Antibody Fv replacements against a DUF493 family protein

The target is a DUF493 family protein from Apibacter muscae.

Target sequence (residues cited without a prefix): MSNNEINSKDINNKNSEEFYDKLKIQLDESNTLPGKYMFKFIVPTESSKIAKIQKIFEFASPTFSMRDSKNNKYTSISVNIYAVDSTSIINYYKEVSLIEGVMML

Starting Fv (heavy chain H: and light chain L:, each numbered sequentially): VH: EVQLVQSGAEVKKPGSSVKVSCKASGYTLINTVVHWVRQAPGQSLEWIGYILPLFDETDYNQKFKNRATLTVDNPTNTAYMELSSLRSEDTAFYYCVNRFFPGWYWGQGTLVTVSS VL: DIQLTQSPSTLSASVGDRVTITCRASESDSEDDDNEPTWFQQKPGKAPKLLMYATKILDSGVPSRFSGSGSGTEFTLTISSLQPDDFATYYCQQSYDLTWSFGQGTKVEVK

Here is the predicted structure of the unmutated complex.
């Protein structure tokens, strides 16, 4: 793992609960749930990492949209679910965040 | 805490090049997507392109494909947009825009004026 | 490539008016849900400011008089009761994969 990757993870981990708390408030105050929610992820193009995302959402009745980069270095994944509450959305983000090399948008 | 600070305004002659910098603090650019957007005075926003530093991948709006170059210098945590063969129509505010969960972060903008 | 057309281009309104801005995409992605716009507010001399994302989720601190809706190729931003701070230009933005498109903007001005 490069020093930049370590530093980025440290910064993100330090702020991650604050970000999730902010997102929860945004979702709750917008009165958008229950309802559709779309996740966007960037992962290295590796079947194991793509399969992990598919597994995380398998019981959420997901719709996936996936597109590999031209040189196959990364895969862009959109996941659409019907989310029942903000807590479920945040839990999905937390599960995906454990995948090495994932970028969440 | 999280901040994108761009280089200062520039005045350029037609036919020259400009390189605008965008330094991030509070986080590391390598795990983000850096976009560049411009806006001519009184006009709409116009997307220039993106760079994914982790994968060293770029893509550009076709309008800019042969004139724009996007880079990131990881040691200095700074993104760059270079635009060559400048014309008066390139006079605009140039913004770096960083998109990563959960945020949208805009630089303060850099005015590039192209005049004789 | 997705092209975004906003209507109207300019809107004259008074404080207290209900304002609706429409953003139409030239095509819907075949996956239904890739066309979830972001809305930005911009005042003269300032960078655009995030107002709303994912069609209808307000950024922190954005007043509840702002709301969003829509699906497919047509989306709206509504201000239920226009306030003096709301006179600005509004842009819709959408992503396809990592490429961006912006609407041409809607200027909301006094009167």
């Amino acid at each position: 793992m490069s020093n930049n990757e370590i530093n980025s993870k440290d910064i993100n981990n330090k702020n991650s609960e604050e970000f999730y708390d902010k997102l929860k408030i945004q979702l709750d105050e917008s009165n958008t749930l229950p309802g559709k929610y779309m996740f966007k992820f960037i992962v290295p193009t590796e079947s194991s990492k793509i399969a992990k995302i598919q597994k995380i959402f398998e019981f959420a009745s997901p719709t996936f949209s996936m597109r590999d980069s031209k040189n196959n270095k990364y895969t862009s994944i959109s996941v659409n679910i019907y989310a029942v509450d903000s807590t479920s959305i945040i839990n999905y983000y937390k599960e995906v965040s454990l995948i090495e090399g994932v970028m969440m948008l | 805490e999280v901040q994108l600070v761009q280089s200062g305004a520039e005045v350029k002659k037609p036919g020259s090049s400009v390189k605008v910098s965008c330094k991030a603090s509070g986080y590391t650019l390598i795990n983000t997507v850096v976009h560049w957007v411009r806006q001519a005075p009184g006009q709409s926003l116009e997307w220039i392109g993106y760079i994914l530093p982790l994968f060293d991948e770029t893509d550009y709006n076709q309008k800019f494909k042969n004139r724009a170059t996007l880079t990131v210098d990881n040691p200095t945590n700074t993104a760059y947009m270079e635009l060559s063969s400048l014309r008066s129509e390139d006079t605009a505010f140039y913004y770096c825009v960083n998109r990563f969960f959960p945020g949208w972060y805009w630089g303060q903008g850099t005015l590039v004026t192209v005049s004789s | 490539d997705i092209q975004l057309t906003q209507s109207p281009s300019t809107l004259s309104a008074s404080v207290g008016d209900r304002v609706t801005i429409t953003c139409r995409a030239s095509e819907s992605d075949s996956e239904d849900d890739d066309n979830e716009p972001t809305w930005f507010q911009q005042k003269p001399g300032k960078a655009p400011k995030l107002l709303m994302y994912a069609t209808k989720i307000l950024d922190s601190g954005v007043p509840s008089r702002f709301s969003g809706s829509g699906s497919g190729t047509e989306f709206t931003l509504t201000i239920s009761s226009l306030q003096p701070d709301d006179f600005a230009t509004y842009y819709c933005q959408q992503s396809y994969d990592l490429t961006w498109s912006f609407g041409q903007g809607t200027k909301v001005e006094v009167k």

All structures here are computer models, and the effects on binding are predicted from them rather than measured.

1. What does H:Phe55Arg + L:Ile57Arg + L:Asp59Pro do? Prediction: it is expected to hurt binding greatly. In the parent sequence, H:Phe55 in CDR-H2 rests against Ile42, Pro44, Lys73 and Tyr74. In CDR-L2, L:Ile57 meets Gln26, Leu27 and Tyr37, and L:Asp59 hydrogen-bonds to Gln26. The mutant cannot be placed reliably, but charge probably suits these largely nonpolar patches poorly, and proline lacks a hydrogen-bonding side chain.

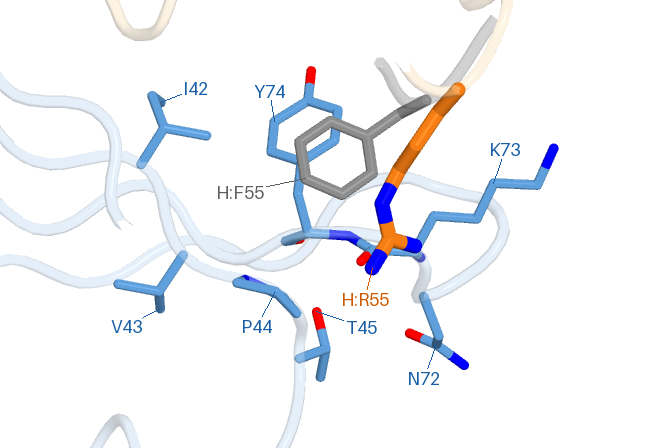
H:Phe55Arg overlaid on the parent pose near Ile42, Pro44 and Tyr74, with the old side chain gray, the new orange and target residues blue. Throughout, dashed lines are the polar contacts of just the one model drawn; the text goes by what most predictions agree on, which may be fewer bonds.

2. How does H:Ile30Thr + H:Pro102Val fare? Prediction: modelled binding is improved, and this becomes the parent sequence. In CDR-H3, proline touched only Phe19, while valine also reaches Lys22 and Leu23 on the same helix. H:Thr30 in CDR-H1 grazes Met103, where isoleucine had no lasting contact. Wider helix coverage may help, but neither replacement is tested alone.

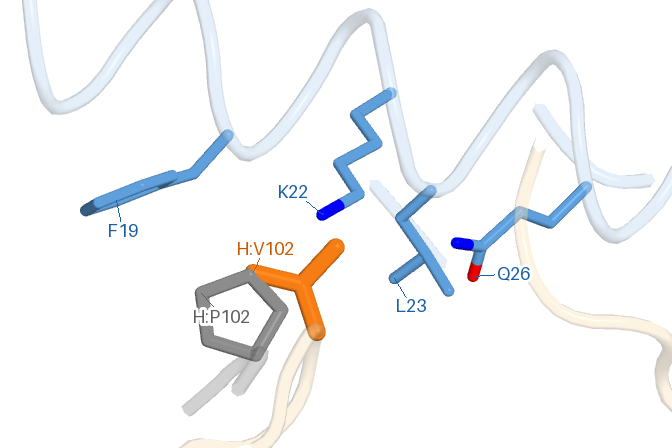
H:Pro102Val beside Phe19, Lys22 and Leu23.

3. What follows from H:Leu54Arg + H:Phe100His? Prediction: computed binding is essentially unchanged, so the parent stays. Arginine lies against Met103 as leucine did, and histidine trades light contact with Met104 and Leu105 for Phe19. L:Asp34 gains a hydrogen bond to Ser78, perhaps offsetting the lost backbone bond between H:Phe101 and Met104.

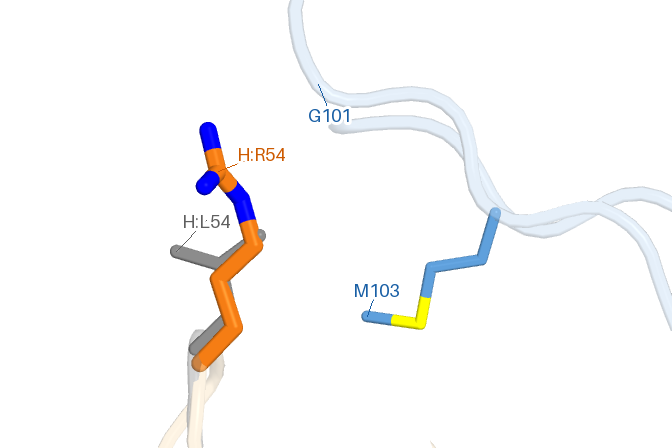
H:Leu54Arg with Gly101 and Met103.

4. What about H:Thr28Met + L:Asp33Tyr + L:Asp59Glu? Prediction: no real change is expected, and none is kept. Threonine only brushed Ile6, whereas methionine meets Ser8 and Ile11 and bonds to Asn12 through its backbone. The longer L:Glu59 retains the Gln26 bond and adds a salt bridge to Lys22. L:33 stays peripheral. The added contacts bring no evident benefit.

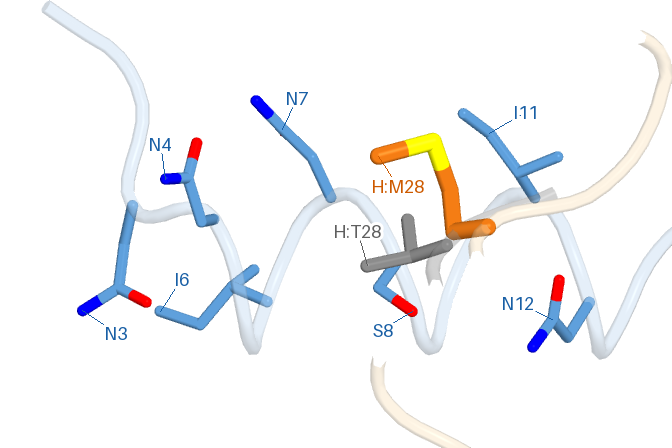
H:Thr28Met near Ser8, Ile11 and Asn12.

5. How does H:Thr32Ala + H:Arg99Thr + L:Asp34Tyr compare? Prediction: modelled binding stays level, and the parent remains. H:32 still skims Met103, and L:34 still skims Met38. The shorter H:Thr99 loses most of arginine's contact with Leu105, apparently at little cost.

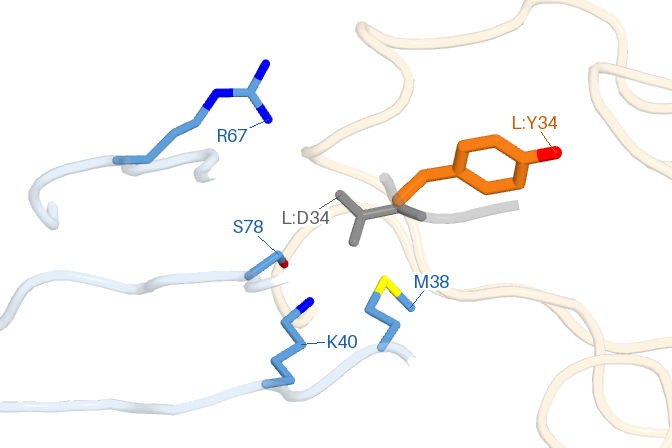
L:Asp34Tyr near Met38 and Lys40.

6. What comes of H:Asp56Glu + L:Asp34Gly + L:Ser60Asp? Prediction: expected binding is about the same, so these are set aside. Glutamate turns a faint contact with Lys73 into a salt bridge. L:Asp60 keeps serine's bond to Gln26 and adds contact with Lys22, while L:34 remains marginal. Exposed charge pairs often gain little because water competes for them.

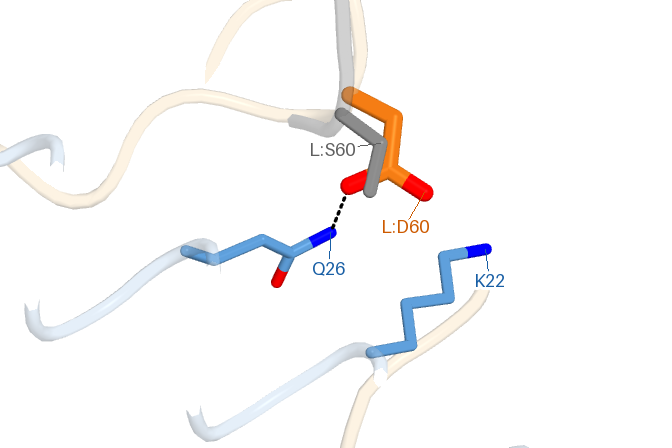
L:Ser60Asp beside Lys22 and Gln26.

7. What is the effect of H:Val102Gly + L:Asp33Arg + L:Ser60Glu? Prediction: computed binding is reduced, and the parent is retained. Glycine forms a backbone bond to Lys22 but gives up valine's packing against Phe19, Lys22 and Leu23. L:Glu60 loses the Gln26 hydrogen bond, and L:Arg33 loses aspartate's faint contacts. Lost helix packing is a plausible cause, though not isolated.

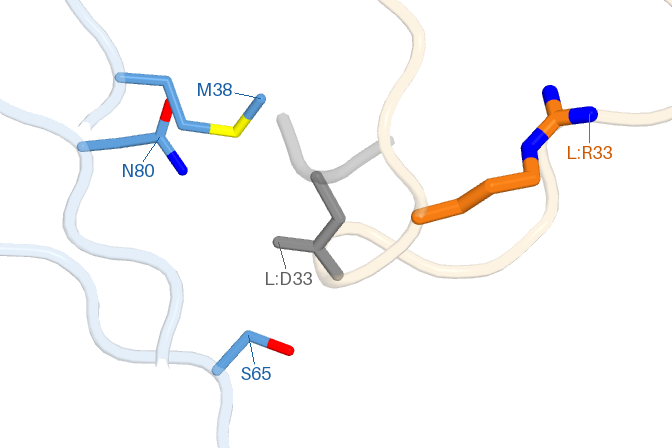
L:Asp33Arg with Met38, Ser65 and Asn80.

8. How does L:Asp29Asn + L:Ser30Pro + L:Asp33Gly behave? Prediction: binding is modelled as unchanged, and the parent stands. Neutral asparagine loses the salt bridge to Arg67, and none of these three CDR-L1 positions now touches the target consistently. That bridge seems dispensable.

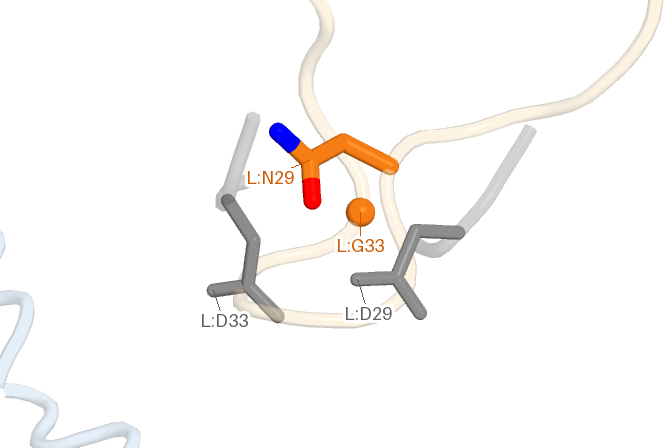
L:Asp33Gly and L:Asp29Asn with the parent overlaid on the mutant pose and no target residue close enough to draw.

9. What happens with L:Asp29Thr + L:Lys56Thr? Prediction: the pair is expected neither to help nor to hurt, and is dropped. The Arg67 bridge disappears again. In CDR-L2, lysine lay against Thr32, while the shorter threonine only grazes Ser30 and Thr32, suggesting a tolerant edge.

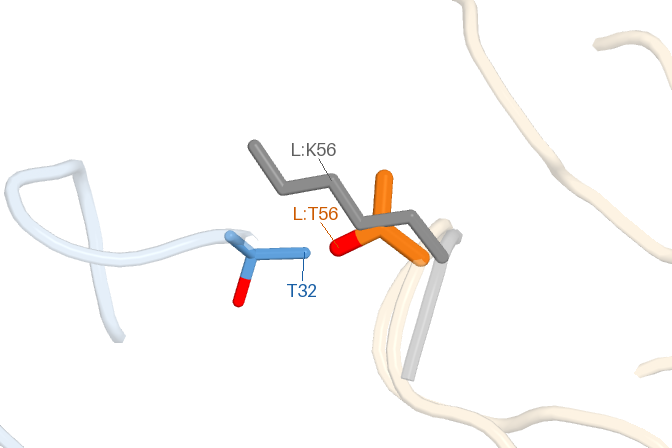
L:Lys56Thr beside Thr32.

10. And H:Tyr50Ala + H:Tyr105His + L:Asp29Gly? Prediction: computed binding hardly moves, leaving the parent in place. H:50 loses a slight contact with Tyr74, H:105 one with Phe19, and L:29 its Arg67 bridge. Both tyrosines probably contribute little directly.

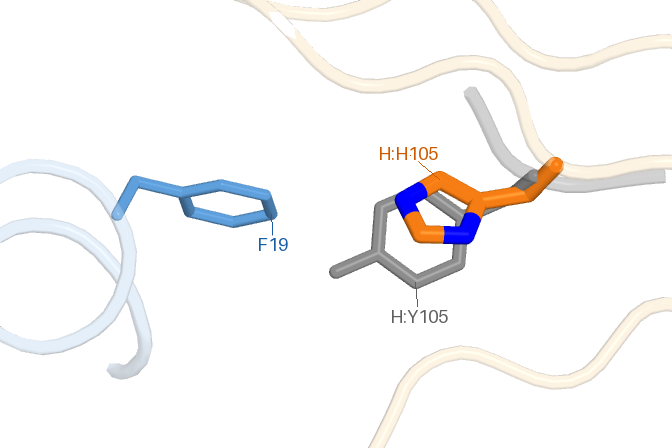
H:Tyr105His near Phe19.

11. Where does H:Leu54Gln + H:Val102Pro + L:Glu31Asp lead? Prediction: modelled binding is comparable, and nothing is carried forward. Glutamine exchanges Met103 packing for a hydrogen bond to the Gly101 backbone. Proline again touches only Phe19, and L:31 stays clear of the target. Either the new bond compensates, or valine matters less than mutant 2 suggested.

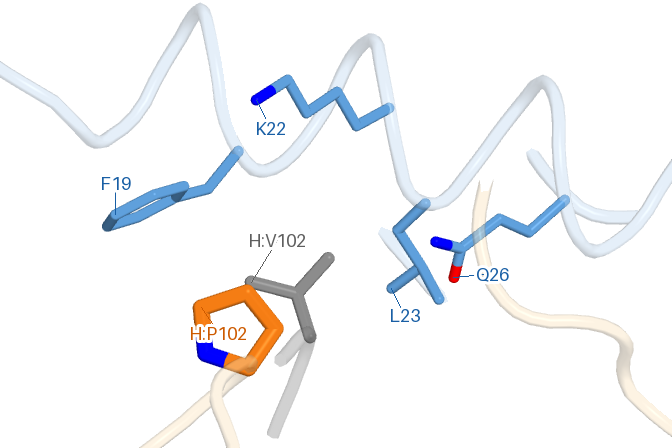
H:Val102Pro beside Phe19, Lys22 and Leu23.

12. What does H:Leu52Val + H:Arg99Glu + L:Asp32Tyr do? Prediction: it is expected to help, and becomes the parent sequence. In CDR-H2, valine keeps leucine's Met103 contact but loses Tyr74. H:Glu99 eases off Leu105 and lightly touches Lys40, where an acid may fit better than arginine. In CDR-L1, tyrosine lies against Ser65, replacing a backbone bond to Asn80. These contacts do not clearly explain the gain.

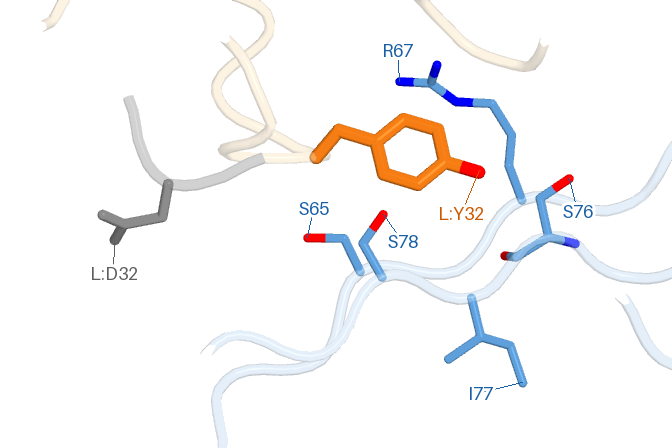
L:Asp32Tyr near Ser65 and Arg67, with the parent overlaid on the mutant pose.

13. How does L:Glu31Asp + L:Asp33Gly fare? Prediction: no appreciable difference is computed, so the parent stays. In this parent L:Glu31 forms a salt bridge with Arg67; the shorter aspartate instead makes a backbone bond to Ser65. L:Tyr32 picks up a hydrogen bond to Arg67, possibly compensating, and L:33 remains at the fringe.

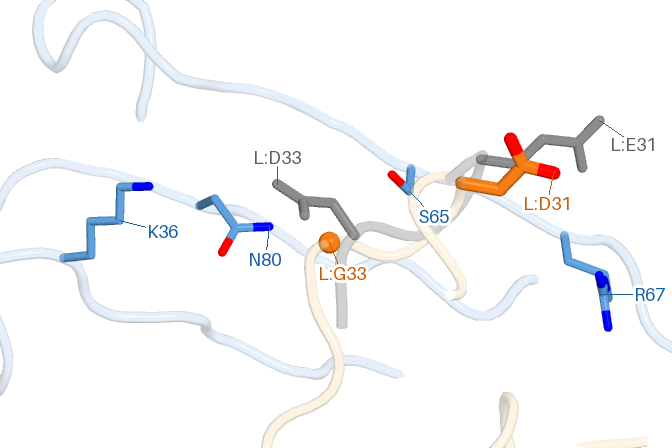
L:Asp33Gly and L:Glu31Asp near Ser65, Arg67 and Asn80.

14. What about H:Phe100His + L:Asp33Gly + L:Thr99Lys? Prediction: expected binding is reduced, and the mutant is discarded. Histidine settles against Phe19, which H:Phe101 leaves, and H:Phe55 loses Ile42 packing and its backbone bond to Asn71. L:Gly33 only brushes Ser65, and L:99 remains out of contact. The first two replacements appeared in neutral mutants, so the lysine or the changed context may be responsible.

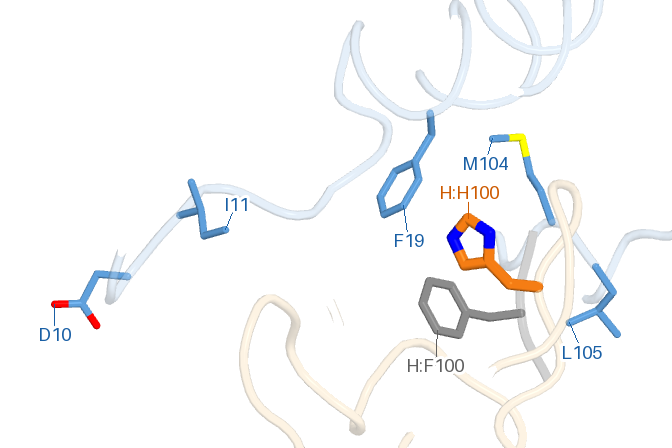
H:Phe100His with Phe19, Met104 and Leu105.

15. What results from H:Glu99Gly + L:Asp33Tyr + L:Leu98Met? Prediction: these are expected to hurt, and are not kept. Glycine loses the light contacts with Lys40 and Leu105. In CDR-L3, methionine covers Ile42 and Tyr74 like leucine, while L:33 stays marginal. Hydrogen bonds vanish elsewhere: H:Phe101 to Met104, L:Leu58 to Ser30 and L:Asp97 to Ser76. Glycine may loosen CDR-H3.

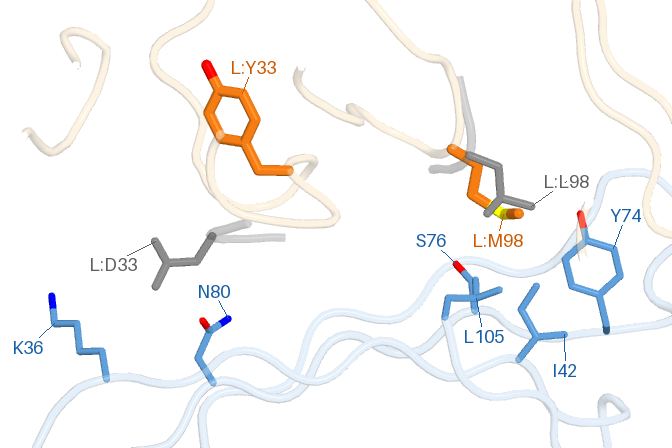
L:Leu98Met and L:Asp33Tyr with Ile42, Tyr74 and Asn80.

16. How does H:Thr58Glu + H:Phe100Leu + L:Asp34Asn compare? Prediction: modelled binding is sharply reduced, and the parent remains. H:58 in CDR-H2 loses its backbone bond to Lys70. Leucine meets Ile11 instead of lying near Phe19, Met104 and Leu105, while L:34 keeps its Met38 contact. The whole binder shifts, so the heavy-chain replacements may disturb how the loops sit.

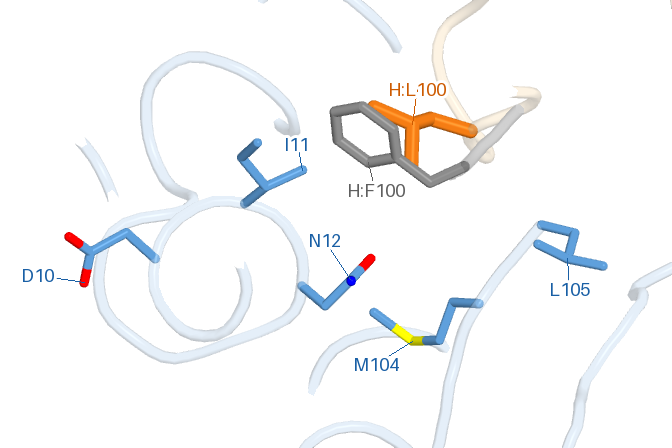
H:Phe100Leu with Ile11, Met104 and Leu105.

17. What is the effect of H:Thr32Ser + H:Leu54Arg + H:Phe101Tyr? Prediction: computed binding is improved, and all three are kept. Arginine retains Met103 packing and donates hydrogen bonds to the backbones of Gly101 and Val102, which it did not do in mutant 3. H:Tyr101 keeps Phe19 and the Met104 backbone pairing, trades Tyr20 and Tyr93 for Asn15 and Ser16, and gains a backbone bond to Lys22. Serine skims Met103 as threonine did. Adding polar bonds while preserving packing may explain the gain.

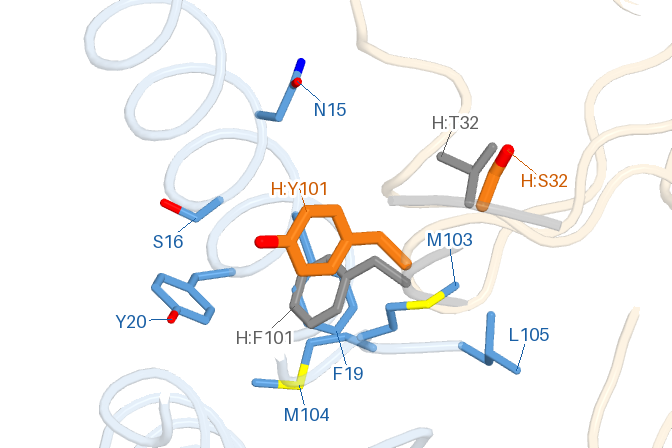
H:Phe101Tyr and H:Thr32Ser with Asn15, Ser16, Phe19, Met103 and Met104.

The best design combines mutants 2, 12 and 17. It has a confidently modelled interface and is predicted to bind far better than the starting Fv.

Final Fv: VH: EVQLVQSGAEVKKPGSSVKVSCKASGYTLTNSVVHWVRQAPGQSLEWIGYIVPRFDETDYNQKFKNRATLTVDNPTNTAYMELSSLRSEDTAFYYCVNEFYVGWYWGQGTLVTVSS VL: DIQLTQSPSTLSASVGDRVTITCRASESDSEYDDNEPTWFQQKPGKAPKLLMYATKILDSGVPSRFSGSGSGTEFTLTISSLQPDDFATYYCQQSYDLTWSFGQGTKVEVK

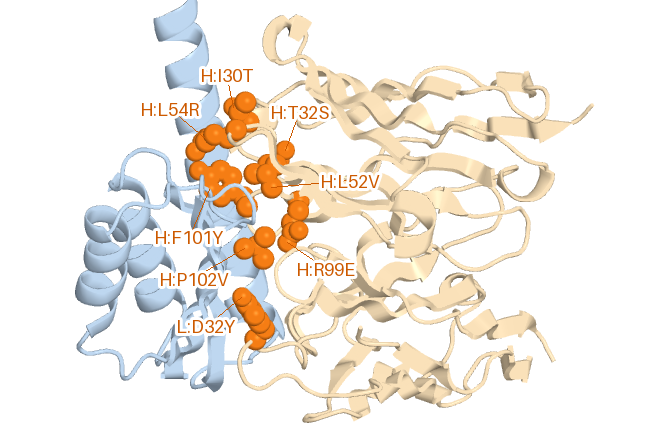
The final complex, with the target pale blue, the binder pale orange and side chains that differ from the start as orange spheres.

What does this target want from a binder? Since replacements came in groups, the lessons are inferences. The predictions favor an aromatic H:101 against Phe19 that pairs with the Met104 backbone, flanked by phenylalanine at H:100 and compact, nonpolar valine or proline at H:102. They also favor hydrophobic H:55 and L:98 over Ile42 and Tyr74, and hydrophobic L:57 against Gln26 and Leu27.

Around this packing, the favored design places arginine at H:54 toward the Gly101 and Val102 backbones, glutamate at H:99 in a salt bridge with Lys40, and tyrosine at L:32 against Ser65 and Arg67. Polar L:Tyr53, L:Asp59 and L:Ser60 bond to Gln26, while L:Tyr96 and L:Asp97 engage Arg67.

The predictions argue against arginine at H:55 and L:57 together with proline at L:59, glycine at H:99 or H:102, and H:Leu100 combined with H:Glu58. Varying L:29 or adding salt bridges at the rim shows little predicted benefit.